Designing a minibinder against a DUF3090 family protein

Our target was a DUF3090 family protein from a Chloroflexota bacterium: MPDDRAYARHDLGVCAFVEPESVGPPGRRFFRLRASGEHGSALLWLEKEELHELATTIKRLLRTAVRVTGEPVAAASADTRADHDQKVFALSLGHDRSTGRYMLLAQCSDEEDDAIALWIEHDTLDWLADRAFEVCDAGRPRCAFCGAAAPADETHSCPRAN

We started from this minibinder: MKELKKQFKAIMNQIKYFAKNPGFEVFVDINKKAQIKIAEKFIEEEPDEKELRKVAKIVIKGYKKDSAKLARKAYKLYKKQ

Every structure and effect on binding here was a computed prediction, presumably a reasonable guess, and none was measured.

Carrying F18L, V26W and V28L, the first mutant formed a far weaker predicted interaction than our baseline, the starting design. F18, on the binder's first helix, had lain against target S92, L93, G94, M103 and L105, whereas leucine only grazed S92. On the binder's strand, W26 lost a backbone hydrogen bond to target H95, and L28 lost touch with target L61. Any of these losses could have mattered.

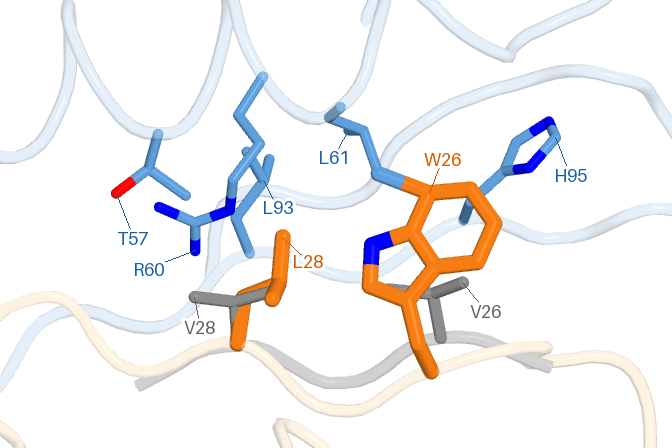
V28L and V26W near target T57, L61, L93 and H95, with old side chains gray, new ones orange and target residues blue. These views use one predicted model apiece and draw its polar contacts as dashes; some don't hold up in repeat predictions, and the text doesn't count them.

Computationally, the binder carrying Q14R, K20L and G23S bound favorably compared with the baseline. In the binder's loop, S23 kept the backbone bond to target R97 and added a hydrogen bond to target S98. L20 lay against target R5 and A6, as lysine had, while R14 traded bonds to target S92 and Q107 for contact with A90. No single replacement could take the credit, and all three entered the baseline.

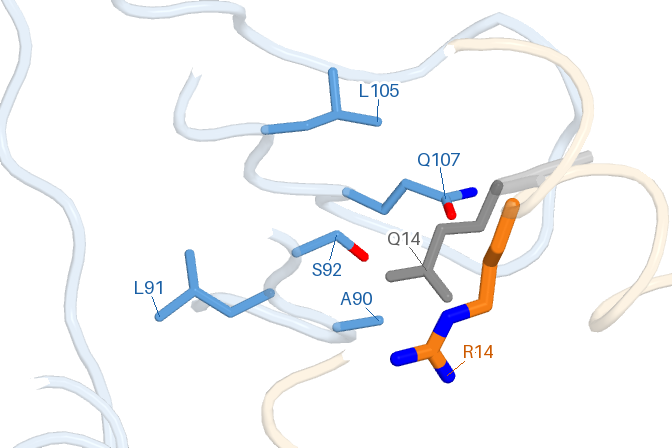
Q14R near target A90, S92 and Q107.

The N21D, E25D and D66E mutant, built from that new baseline, was predicted to be neither stronger nor weaker. Binder D25 added a hydrogen bond to target H95, but D21 put a negative charge near target D96, perhaps offsetting it. E66 preserved the salt bridge to target R60. The baseline stayed.

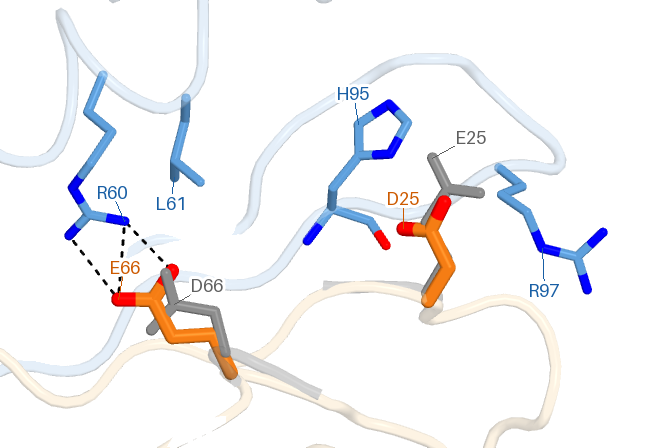
E25D and D66E near target R60, H95 and R97.

With F8L, L20K and Q35K, the binder's modelled hold loosened. Binder position 8 made no lasting contact either way, and K35 only brushed target A90. The clearest change was at position 20, where packing against target R5 and A6 gave way to a hydrogen bond with the target's D4 backbone, possibly a poor exchange.

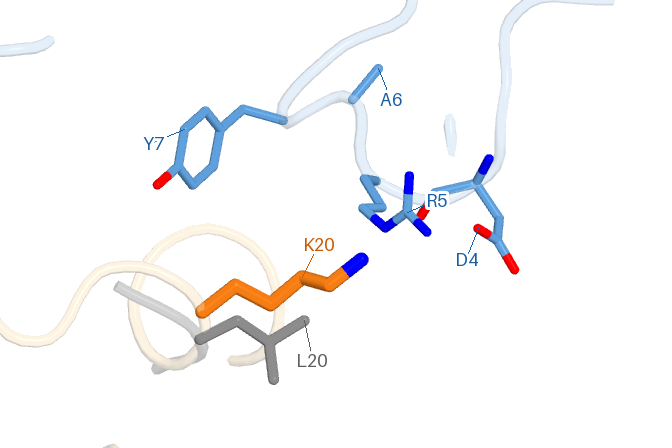
L20K near target D4, R5 and A6.

Against the baseline, F24L, I30A and N31I likely lost on predicted binding, and heavily. Binder I30 had rested on E53, L54 and T57 of a target helix, and of those alanine reached only L54. I31 could not make asparagine's hydrogen bonds to target E50 and L91, and L24 no longer covered target G94 and H95.

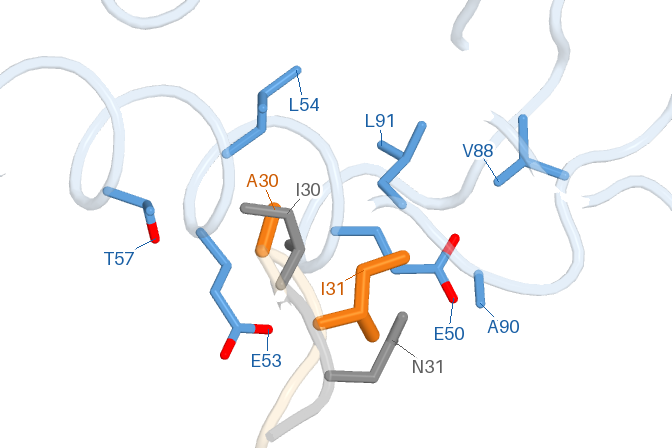
I30A and N31I near target E50, E53, L54, T57 and L91.

Where F18L, E25W and V26L were made, predicted affinity fell sharply. Binder W25 kept glutamate's contacts, but L26 lost the backbone bond to target H95, and L18 made no stable contact. Leucine probably lacked the reach and flat face that let phenylalanine lie across the target's sheet at G94.

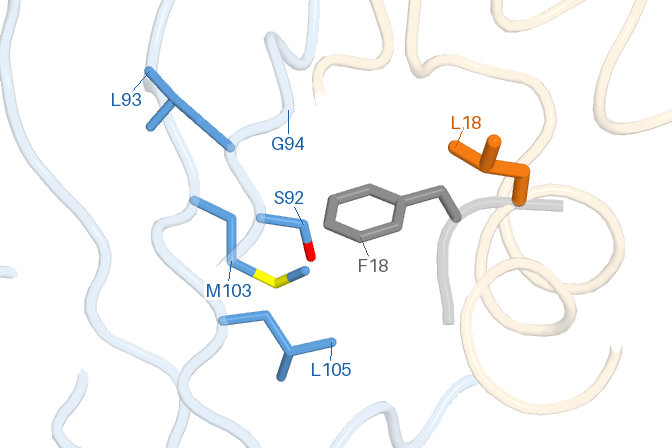
F18L near target S92, G94, M103 and L105.

Carrying L20A, V26H and D29G, the binder formed a weaker modelled interaction than the baseline. Binder A20 lost contact with target A6, although H26 kept its backbone bond and reached target L61. Glycine at 29 may have made the binder's strand too flexible, but the contacts gave no clear explanation.

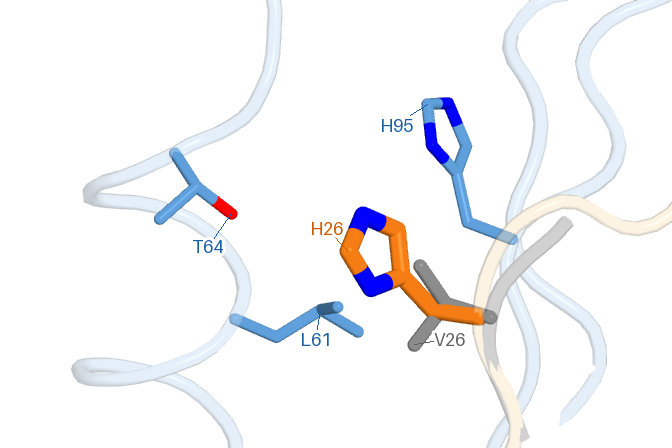
V26H near target L61, T64 and H95.

Computationally, the binder carrying N21Q, F24L and V28S bound less well than the baseline. Binder V28 had nestled against target T57 and L61, and serine exchanged that packing for a hydrogen bond to target R60, suggesting that a nonpolar side chain suited this spot better. Meanwhile, L24 lost target G94 and M103, and Q21 made only glancing contacts.

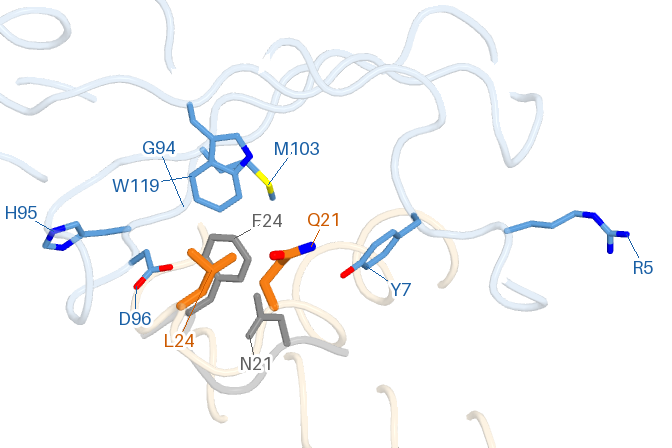
F24L and N21Q near target Y7, D96, M103 and W119.

The I30V, N31Y and D66L mutant was built from the same baseline and was predicted to be much the weaker binder. The shorter V30 no longer reached target T57, and Y31 kept a hydrogen bond to target E50 but lost the one to L91. The uncharged L66 gave up the salt bridge to target R60, which glutamate had earlier preserved.

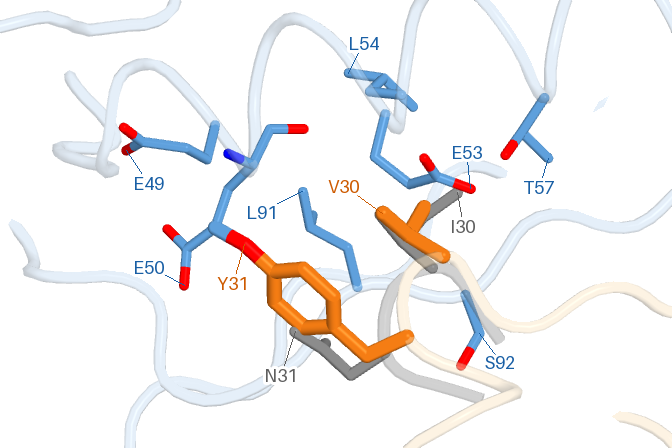
I30V and N31Y near target E50, T57 and L91.

With N13K, R14D and N31I, the predicted hold loosened greatly. Binder K13 only skimmed target E112 and D113, despite its complementary charge. D14 touched target L105 instead of A90, and may have brought an unwelcome negative charge toward that acidic loop. I31 again removed asparagine's hydrogen bonds.

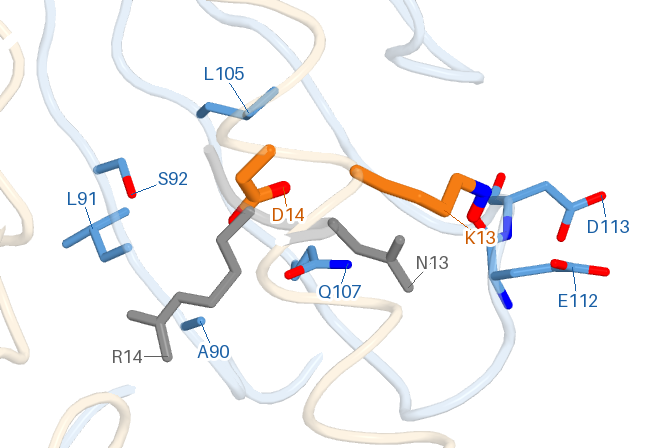
R14D and N13K near target A90, L105, E112 and D113.

Against the baseline, L20D, V28A and K32S likely lost on computed binding. Binder S32 removed a positive charge near target R60, which might have been expected to help. But D20 gave up the packing on target R5 and A6, and A28 no longer reached target T57, so lost packing plausibly outweighed any relief.

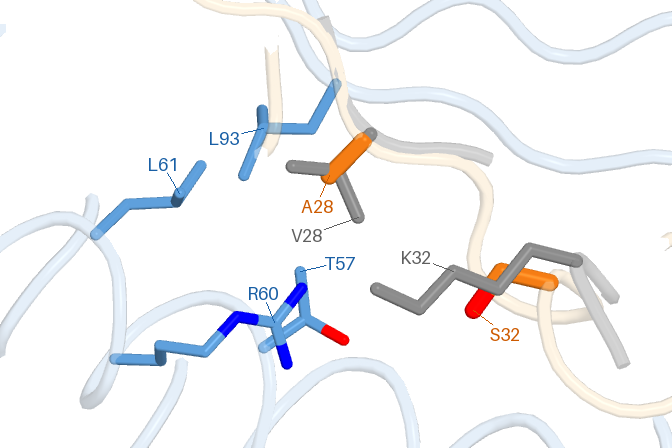
V28A and K32S near target T57, R60 and L61.

Where F24A, E25D and D66E were made, predicted affinity was roughly preserved, and the baseline stayed. Binder F24 had spread over target G94, H95, D96, M103 and W119, and alanine surrendered nearly all of that. New hydrogen bonds from D25 to target H95 and from N21 to target D96 may have compensated, or the ring mattered less than its contacts suggested. E66 again kept the salt bridge.

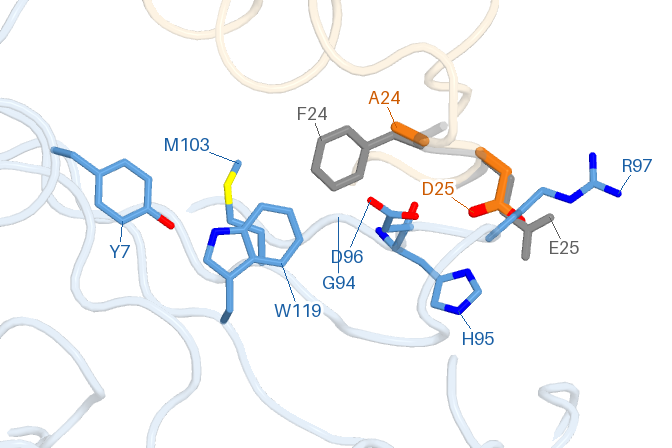
F24A and E25D near target H95, D96, M103 and W119.

Carrying N13H, S23T and D66F, the binder formed a far weaker predicted interaction than the baseline. Binder H13 still touched target E112, and T23 added a hydrogen bond to target D96. F66 lay against target R60 but could not pair with its charge, and V28 lost target L61. Both losses echoed the D66L mutant, making position 66 a reasonable suspect.

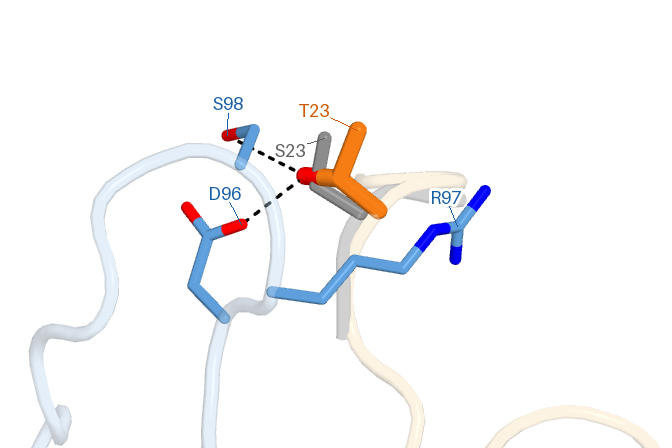
S23T near target D96, R97 and S98.

Computationally, the binder carrying N13F, E25D and E51L bound more favorably than the baseline. The larger F13 lay along target E111 as well as E112, and D25 added its hydrogen bond to target H95. Binder position 51 made no lasting contact before or after. Elsewhere, R14 gained contacts with target L105 and Q107, while N31 lost its hydrogen bonds and S23 its bond to target S98. Since E25D had previously appeared only in ties, F13 was a plausible contributor, though never isolated. This mutant became the baseline.

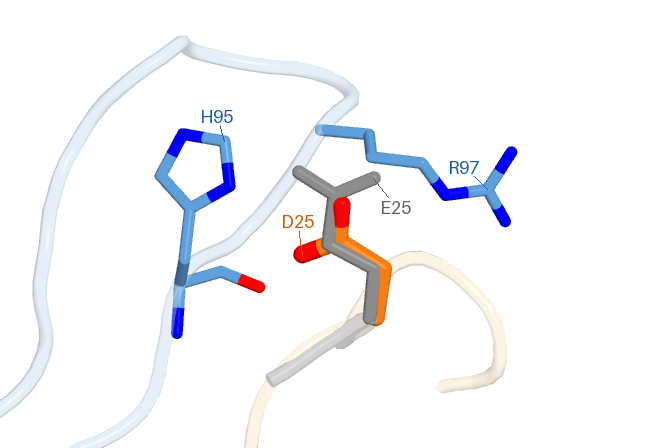
E25D near target H95 and R97.

The A10Q, K16E and F18L mutant, built from this baseline, was by far the weaker binder in the prediction. Reversing the charge at binder position 16 removed salt bridges to target E112 and D113, and L18 once more left the target's sheet uncovered. New contacts from Q10 to target F89 and D110 apparently could not compensate.

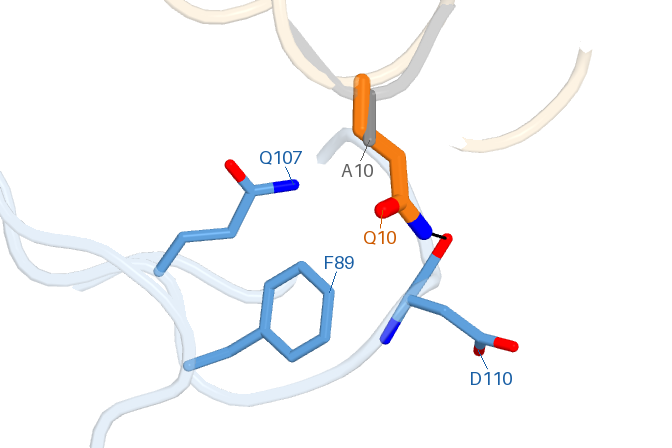
A10Q near target F89, Q107 and D110.

With K6R, Y17P and F24A, the modelled hold was essentially unchanged, and the baseline remained. Binder R6 lost the salt bridge to target D110, P17 lost the hydrogen bond to target D113 while touching Y7 and L105, and A24 shed most of the ring's contacts. Proline also tends to disturb helices, so the contacts did not explain this tie.

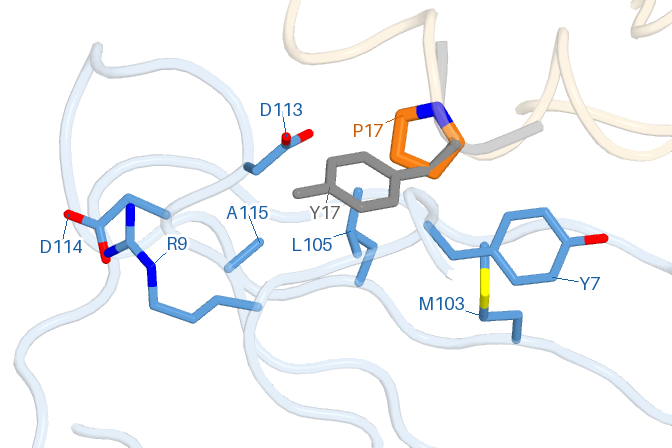
Y17P near target Y7, L105, D113 and A115.

Against the baseline, F13N, S23G and F24A likely lost on predicted binding by a wide margin. Binder N13 no longer reached target E111, and the loop around G23 lost some of its hydrogen bonding to target R97. A24 again made little contact, but because it had twice appeared in ties, suspicion fell more on the two reversions.

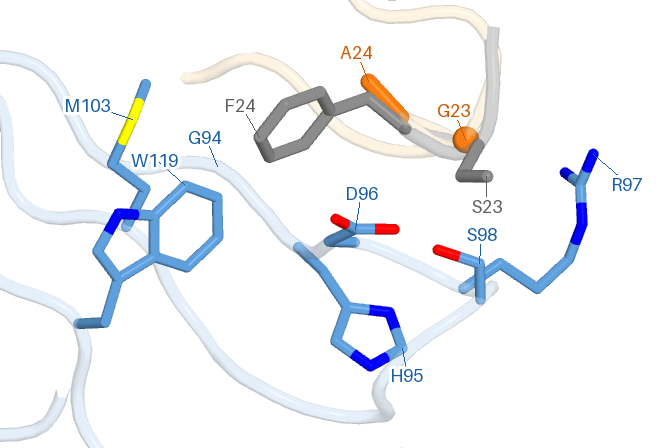
F24A and S23G near target H95, R97, M103 and W119.

Where N21H, S23T and F24Y were made, predicted affinity dropped steeply. Binder Y24 lost target G94 and M103, perhaps because its hydroxyl shifted the ring, and K16 lost its salt bridge to target E112. H21 only brushed target A6. T23 bonded to target D96 and S98, yet for a second time it appeared in a much poorer mutant.

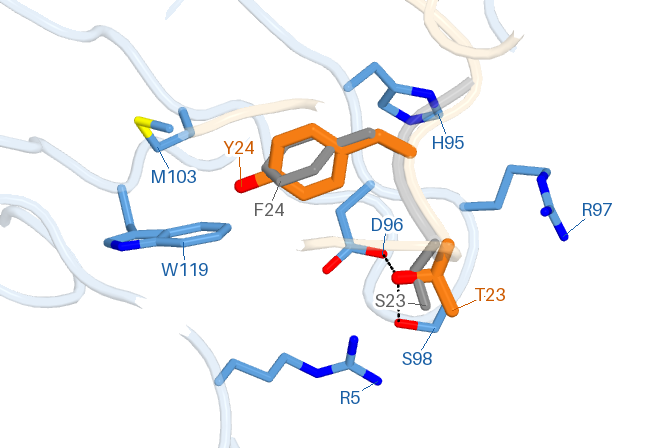
F24Y and S23T near target D96, S98, M103 and W119.

The best design therefore carried N13F, Q14R, K20L, G23S, E25D and E51L. It was predicted to bind far better than the start, with a confidently modelled interface, and had this sequence: MKELKKQFKAIMFRIKYFALNPSFDVFVDINKKAQIKIAEKFIEEEPDEKLLRKVAKIVIKGYKKDSAKLARKAYKLYKKQ

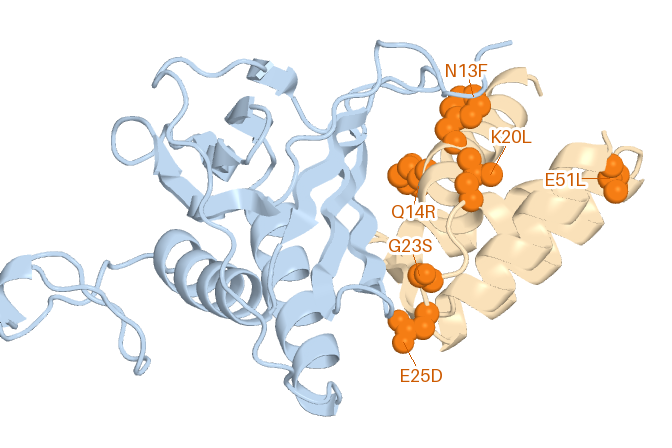
The whole final complex, with the target pale blue, the binder pale orange and side chains that differ from the start as orange spheres.

So what did this target want? Replacements always came in groups, so each lesson was an inference. The predictions favored a binder backbone, from position 23 to 30, that paired with target R97, H95, L93 and L91. Around it they favored nonpolar packing, with F18 on the target's sheet and V28 and I30 against its helix. They also favored complementary charges, with K16 facing target E112 and D113 and either acidic residue at 66 facing target R60. Binder F13, R14, L20, S23 and D25 accompanied the gains, while positions 17 and 24 could lose their rings in some combinations.

The predictions argued against leucine at binder position 18, bulkier residues at 26, smaller ones at 28 or 30, acids at 14 or 16, and loss of the charge at 66. Mutants with threonine at 23, leucine or tyrosine at 24, or a large hydrophobic residue at 31 also fared poorly, even where they gained new contacts.